Interviewer: A tryptophan on one of the target's helices meets the binder just where a binder helix gives way to a loop. The target is a STAS domain-containing protein from Streptomyces, possibly just one domain of it: MPHADGLRVNMIADCDACAVVRVSGALDHAGEQFFRTTMGGHVDAGYRYVVLDCSALVYCNSRGLNCLLGLHWLLSRRRGRLLLACVGRRVLWMLEHTGSKEVLAVFPTVTRALASLPVAHRPTWPPPHPVSAGPGA

The starting design is an 81-residue minibinder: PPTEEEIIKALKEFMKKIREATKKVKKLKKEGTEEAKKEIKELLEELKKMKVELARIPGADEERTKALDLLIKLLRLVKGN

Folding the sequences together gives this model.
């Protein structure tokens, strides 16, 4: 359910107005609407600080970059922040050479991104149970 | 704040500059001199500054996507030698 054409967008932690959202796969024309709708929903739900865990984001083209910039502006209007974490070298190259790192905040890890936020907004990281618990062990 | 019409006009101008730079880069890559490499770097820095300024203003998603596509293609052309 939380994906379209090889793009997955999963909230994996949250605390107060902060959400850590893992983006997996390809952020391109096929995933664009799903990304915008899903992240727009989180902003509408009141999240102001969004950390995108990009460790599994393997592809991002011009449409994907525009999605990230659009989310940046949406959060900025709500007096929030978009923070990109664990960006792979291919995507980082694009951000650097298009000048997008002047606009998008990029961090090497989720921990470092969370450290830039007030303590009250920092979810427990890593989450204590990233997968469903088994039947009563 | 600029109007959407003003943003679209600026993005169309940016796309024109990218297309002109792409033609120049193709010629300069054939030359292969240190002077040509320096000129390519200067062209890319100018386009990067324009992109950063335009990225500070939201709107015109379709034109913005087209401009980014052209810029990324140019960057791949430069990297590909």
């Amino acid at each position: 359910m939380p994906h379209a054409d090889g793009l997955r967008v999963n909230m994996i932690a949250d605390c107060d107005a902060c959400a850590v959202v893992r983006v997996s796969g390809a952020l391109d024309h096929a995933g664009e609407q799903f990304f915008r709708t899903t992240m727009g929903g989180h902003v509408d739900a009141g999240y102001r600080y969004v950390v995108l865990d990009c460790s599994a984001l393997v592809y991002c083209n011009s449409r994907g970059l525009n999605c990230l910039l659009g989310l940046h502006w949406l959060l900025s209007r709500r007096r929030g922040r978009l923070l990109l974490a664990c960006v792979g070298r291919r995507v980082l190259w694009m951000l650097e050479h298009t000048g997008s790192k002047e606009v998008l905040a990029v961090f090497p890890t989720v921990t470092r991104a969370l450290a830039s936020l007030p303590v009250a907004h920092r979810p427990t990281w890593p989450p204590p149970h990233p997968v469903s618990a088994g039947p009563g062990a | 704040p600029p109007t959407e019409e003003e943003i679209i006009k600026a993005l169309k101008e940016f796309m024109k500059k990218i297309r002109e730079a792409t033609k120049k880069v193709k010629k300069l890559k054939k030359e292969g001199t240190e002077e040509a490499k320096k000129e390519i770097k200067e062209l890319l820095e100018e386009l990067k500054k324009m992109k950063v300024e335009l990225a500070r203003i939201p709107g015109a998603d379709e034109e913005r996507t087209k401009a980014l596509d052209l810029l990324i293609k140019l960057l791949r052309l430069v990297k590909g030698n």

How do they fit together?

Designer: The structures and outcomes here are all computed, from predictions assessed at the interface, rather than measured. That tryptophan is the target's W73. The binder's second helix also lies against target residues T98 to E102, while its third runs from the target's S62 and R63 to W93 and H97. Each variant mutates the template, meaning the best binder so far, and the contacts I give are with target residues.

Interviewer: Take V to D at position 52 with L to E at position 75. V52 rests against G99 and E102, and L75 against W93, H97 and T98. Does the pair improve, impair or maintain binding?

Designer: It is predicted to impair it severely, and no reliable pose emerges. Both mutations put negative charge where a hydrophobic side chain sits, one beside the acidic E102. Either could be responsible.

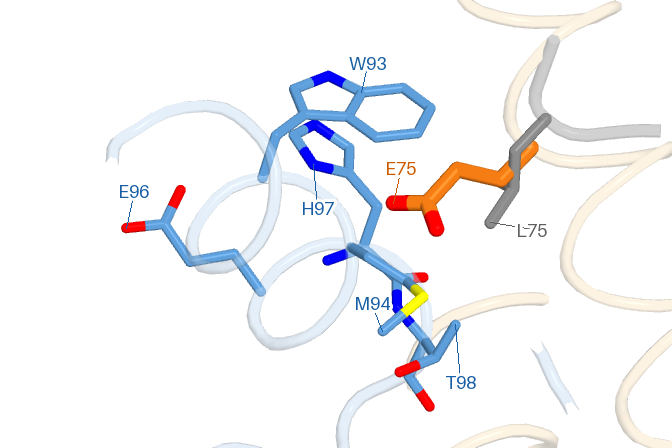
L to E at position 75, laid onto the template's pose, with the old side chain gray, the new one orange and target residues, including W93, H97 and T98, blue. Dashes in these pictures mark polar contacts in a single prediction; a bond that most other predictions lack is treated as absent in the text.

Interviewer: Suppose someone swaps R to F at position 56, where the arginine leans on W73. Is that an upgrade?

Designer: No, a predicted downgrade. The phenylalanine contacts V103 instead, and the binder's V52 loses touch with G99. A flexible, positive side chain may suit this end of the second helix better, with the target's E102 nearby.

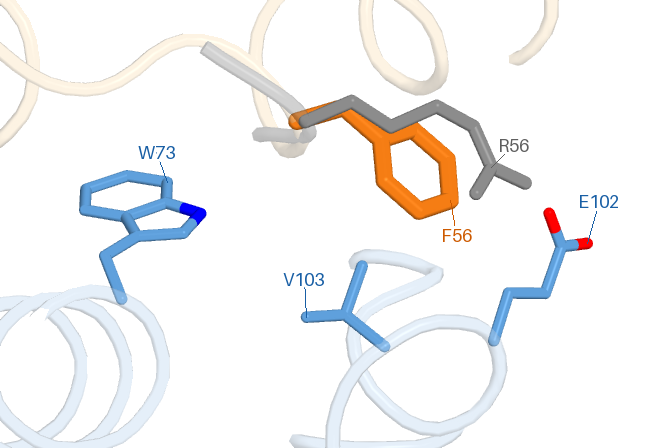
R to F at position 56, with target residues W73, E102 and V103.

Interviewer: The binder's loop proline also rests on W73. Does P to L at position 58 reduce affinity?

Designer: Yes, predicted affinity falls sharply, and the binder's placement becomes uncertain. Leucine is hydrophobic too, so what matters is probably proline's ring, which restrains the backbone and fits well against aromatic faces.

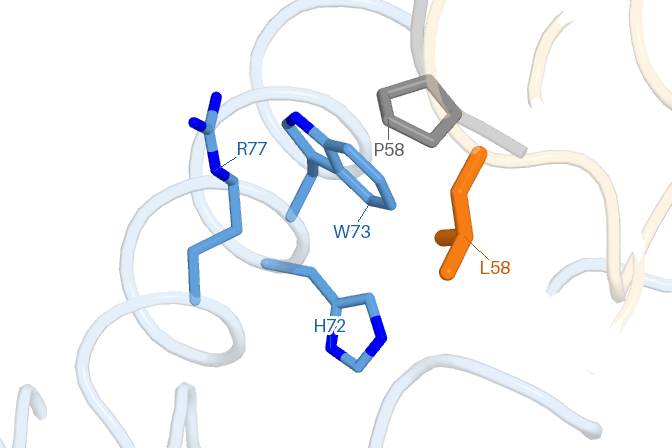
P to L at position 58, with target residues H72, W73 and R77.

Interviewer: R to G at position 64, in the third helix, where the arginine only grazes N66: keep or toss?

Designer: Toss; modelled binding worsens, with no dependable pose. That faint contact hardly explains it, though glycine may destabilize the helix.

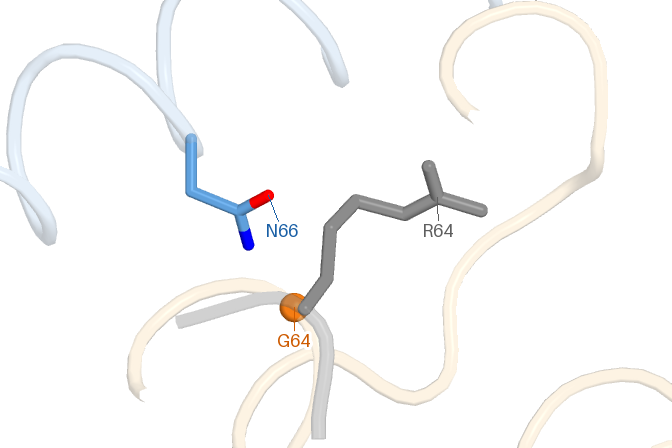
R to G at position 64, with target residue N66.

Interviewer: Its neighbour T65 sits against R63. Estimate the effect of T to D at position 65.

Designer: It likely impairs binding, and the prediction cannot settle on a pose. An acid beside an arginine sounds attractive, but aspartate lacks threonine's methyl group, which may be useful for packing here.

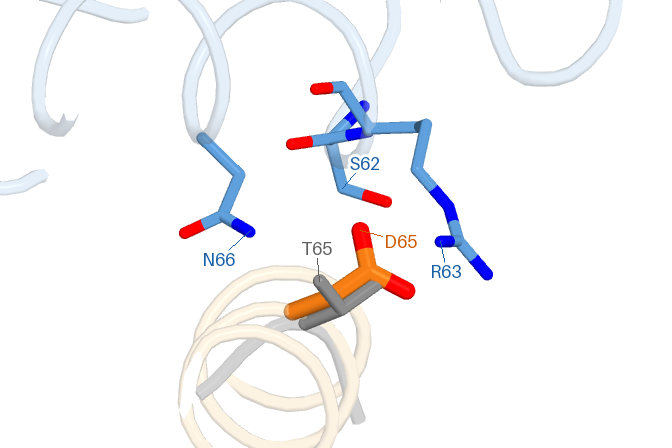
T to D at position 65, with target residues S62, R63 and N66.

Interviewer: Near the end of the third helix, K79 lies on W93. Would K to Y at position 79 be an upgrade?

Designer: Yes, a predicted upgrade, and this becomes the template. Tyrosine keeps the W93 contact and adds H97, probably covering those two rings better than a slender lysine can.

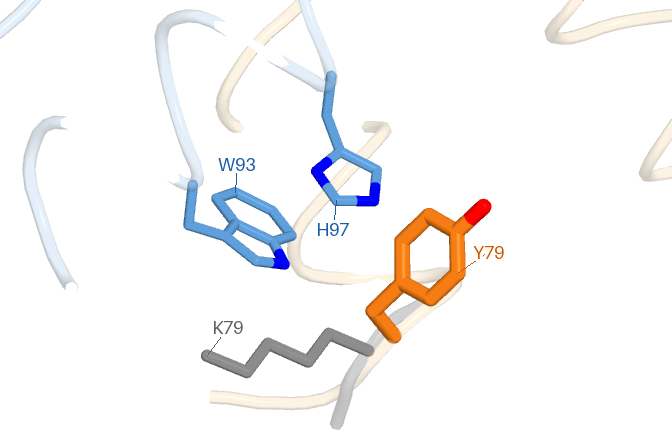
K to Y at position 79, with target residues W93 and H97.

Interviewer: In this template, P58 touches W73, and T65 touches S62 and R63. Does P to L at position 58 with T to L at position 65 reduce affinity?

Designer: Yes, computed affinity drops steeply, leaving no trustworthy pose. Losing the proline is very costly by itself, so this says little about leucine at 65.

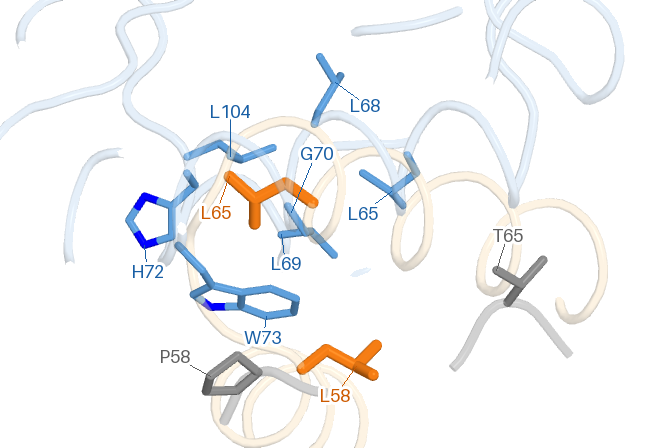
P to L at position 58 and T to L at position 65, laid onto the template's pose, with target residues including L69, H72 and W73.

Interviewer: Here R56 just brushes W73, while R64 lies against N66 and W73. R to K at position 56 with R to Y at position 64: keep or toss?

Designer: Toss; predicted binding is far worse, and the binder has no clear placement. A rigid ring at 64 might crowd W73, but this variant alone cannot separate the mutations.

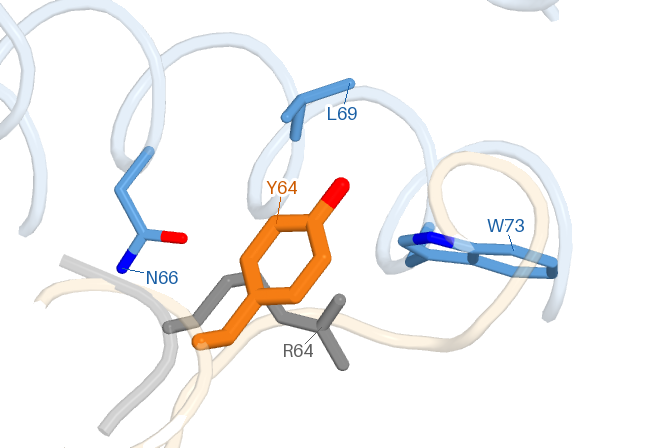
R to Y at position 64, with target residues N66, L69 and W73.

Interviewer: Midway along the third helix, L68 contacts S62, L65 and N66. Does L to I at position 68 help, hurt or maintain binding?

Designer: It is expected to maintain it, so the template stays. Isoleucine holds on to S62 and L65 and lets go of N66, suggesting that this last contact is dispensable.

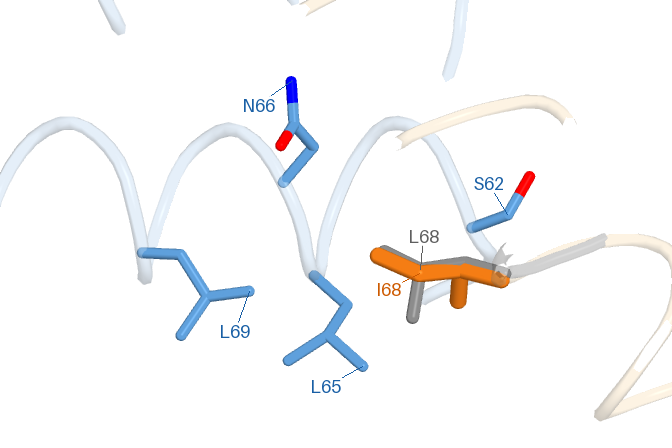
L to I at position 68, with target residues S62, L65, N66 and L69.

Interviewer: Suppose the swap is I to V at position 57, a loop residue that skims W73. An upgrade?

Designer: No, more of a wash in the prediction, and it is not adopted. Valine skims W73 too, so the missing carbon probably contributes little.

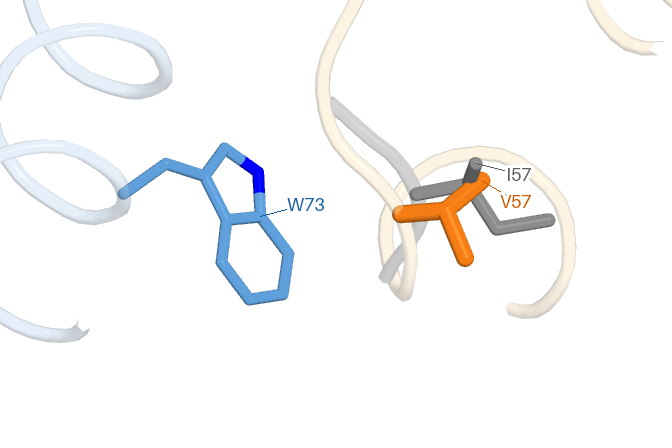
I to V at position 57, with target residue W73.

Interviewer: Now T to V at position 65 with L to F at position 71. The threonine meets S62 and R63, and the leucine meets T98. Does affinity fall?

Designer: No, predicted affinity rises greatly, and both mutations enter the template. V65 contacts R63 and N66, while F71 stays on T98. Valine keeps threonine's shape without a hydroxyl to bury, and phenylalanine offers a broader surface. Either or both could supply the gain.

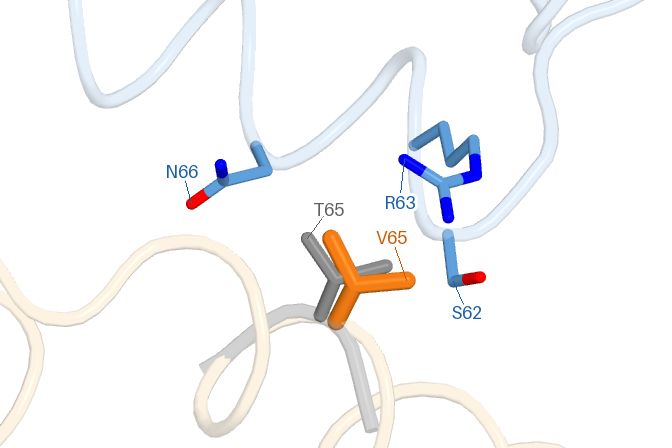
T to V at position 65, with target residues S62, R63 and N66.

Interviewer: The binder's L68 now touches S62 and L65. L to Y at position 68: keep or toss?

Designer: Either; computed binding is about the same, and leucine stays. Tyrosine keeps both contacts and reaches N66 and L69 as well. There seems to be room here, but filling it brings no evident benefit.

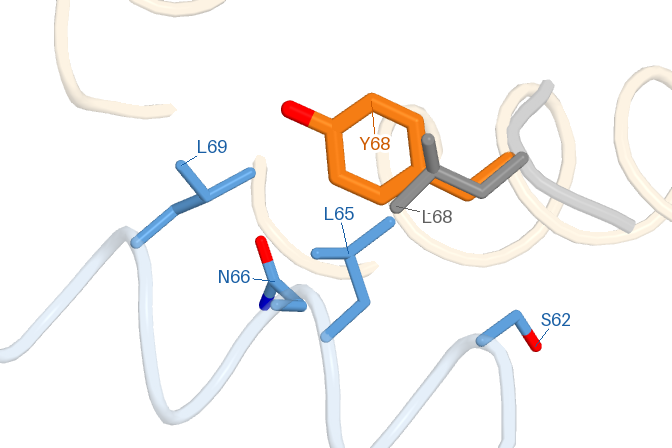
L to Y at position 68, with target residues S62, L65, N66 and L69.

Interviewer: In the second helix, K51 presses against T98 and hydrogen-bonds to S100. What is your estimate for K to F at position 51?

Designer: It likely improves binding by a wide margin, and it joins the template. The hydrogen bond goes, the ring sits on T98, and the binder's A55 gains a contact with L69. Burying a phenyl ring probably costs less than burying a charge, and the helix may settle more snugly.

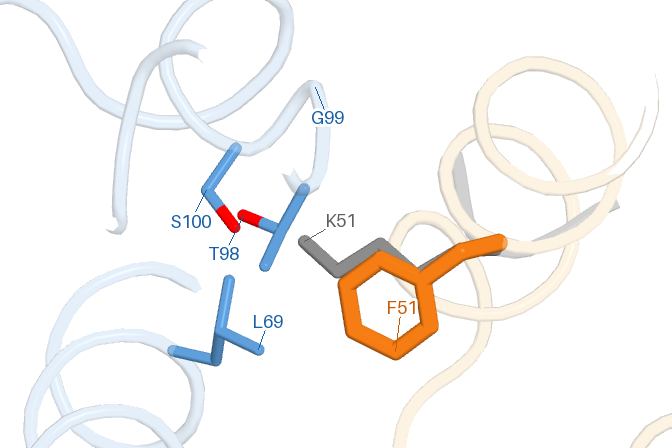
K to F at position 51, with target residues L69, T98, G99 and S100.

Interviewer: R56 now forms a salt bridge with E102. Would R to K at position 56, by itself, be an upgrade?

Designer: No, a predicted wash, so arginine remains. Lysine loses the bridge and only brushes W73 and V103, so that bridge seems optional. This also casts suspicion on tyrosine at 64 in the earlier pair, although the template differs.

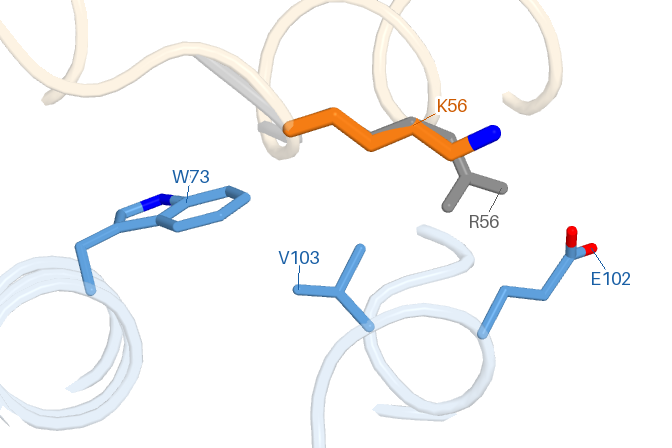
R to K at position 56, with target residues W73, E102 and V103.

Interviewer: Consider R to Y at position 56 with I to Y at position 72. The arginine pairs with E102, and the isoleucine nestles against S62 and M94. Does that reduce affinity?

Designer: Yes, modelled affinity decreases. Y56 hydrogen-bonds to the backbone of E102 and touches V103, Y72 keeps M94 but loses S62, and the binder's K48 picks up T98. The lost charge at 56 or the bulk at 72 could be the cause.

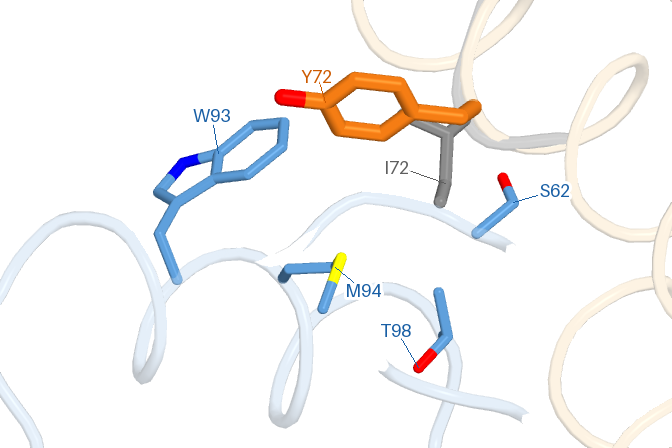
I to Y at position 72, with target residues S62, W93, M94 and T98.

Interviewer: Y to L at position 79, where the tyrosine covers W93 and H97: keep or toss?

Designer: Either; predicted binding holds, and tyrosine stays. Leucine touches the same two residues, which suggests that hydrophobic coverage matters here more than aromaticity.

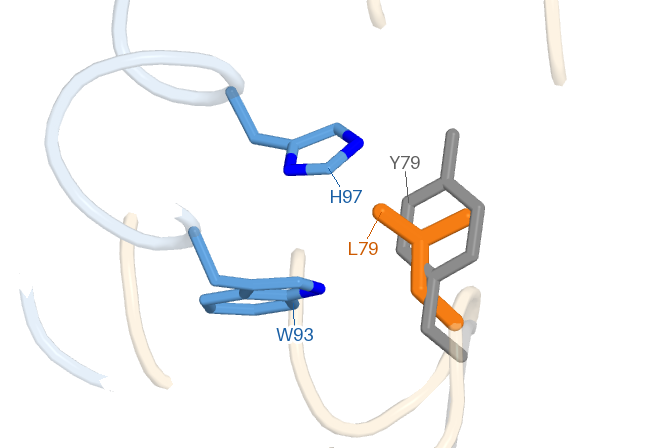
Y to L at position 79, with target residues W93 and H97.

Interviewer: D69 hydrogen-bonds to S62, including a backbone bond, and F71 rests on T98. Estimate D to E at position 69 with F to Y at position 71.

Designer: Binding is expected to stay level, and neither is carried forward. E69 hardly reaches S62, while Y71 stays on T98 and hydrogen-bonds to its backbone. A loss and a gain might cancel, or both might be negligible.

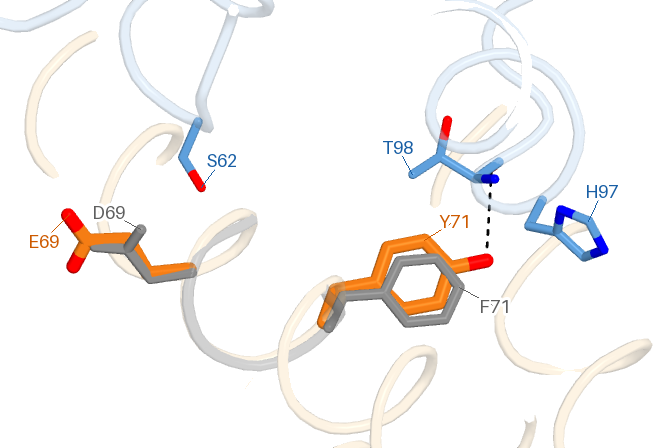
D to E at position 69 and F to Y at position 71, with target residues S62, H97 and T98.

Interviewer: Suppose that same partner of S62 changes alone, D to Y at position 69. Is that an upgrade?

Designer: No, the prediction is about even, so aspartate remains. Tyrosine makes only glancing contact with S62. The lost hydrogen bonds apparently add little, perhaps because water can replace them.

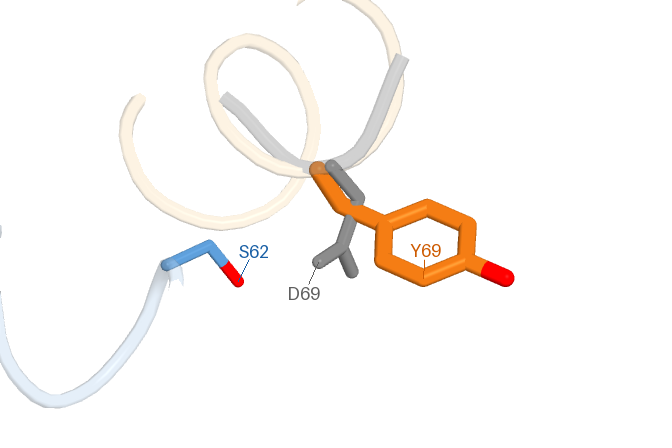
D to Y at position 69, with target residue S62.

Interviewer: K48 lies against H97 and G99, and I57 still skims W73. Does K to R at position 48 with I to E at position 57 reduce affinity?

Designer: No, computed affinity seems steady, and the template is unchanged. R48 hydrogen-bonds to the backbone of H97 and contacts T98 and G99, while E57 scarcely meets W73. Both positions may be exposed enough to accept these charged side chains.

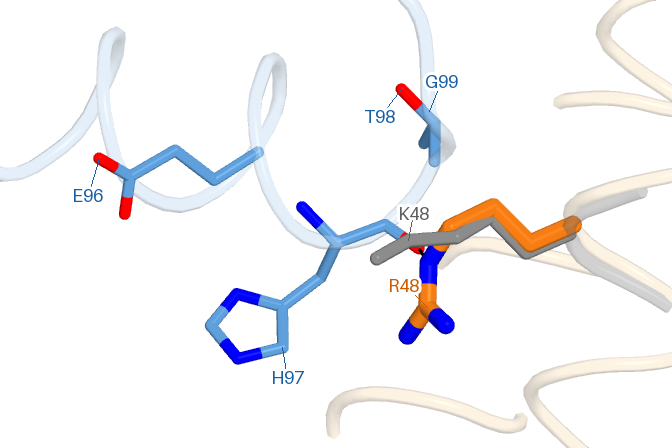
K to R at position 48, with target residues E96, H97, T98 and G99.

Interviewer: Which design comes out best overall?

Designer: The one with K to F at position 51, T to V at position 65, L to F at position 71 and K to Y at position 79: PPTEEEIIKALKEFMKKIREATKKVKKLKKEGTEEAKKEIKELLEELKKMFVELARIPGADEERVKALDLFIKLLRLVYGN

Its predicted binding is far better than the starting design's, and its interface is modelled with confidence. It also shows salt bridges from the binder's unchanged D61 and E62 to the target's R36 and R63, respectively.

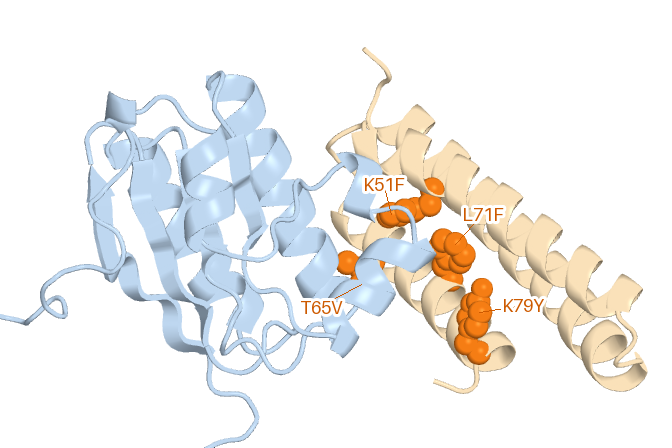
The whole final complex, with the target pale blue, the binder pale orange and the side chains that differ from the start as orange spheres.

Interviewer: So what does this target want from a binder?

Designer: The predictions favor hydrophobic cover over the target's W93, H97 and T98, with phenylalanine at binder position 51 and tyrosine or leucine at 79. They also favor valine at 65 and phenylalanine at 71, judged only as a pair, and proline at 58 against the target's W73. The binder's V52, I72 and L75 look worth keeping, although each changes only alongside another mutation.

Position 56 does best with arginine or lysine, 68 accepts leucine, isoleucine or tyrosine, and 57 and 69 are tolerant. The predictions argue against leucine at 58, an aromatic ring at 56, glycine and probably tyrosine at 64, aspartate at 65, and acids at 52 and 75 together.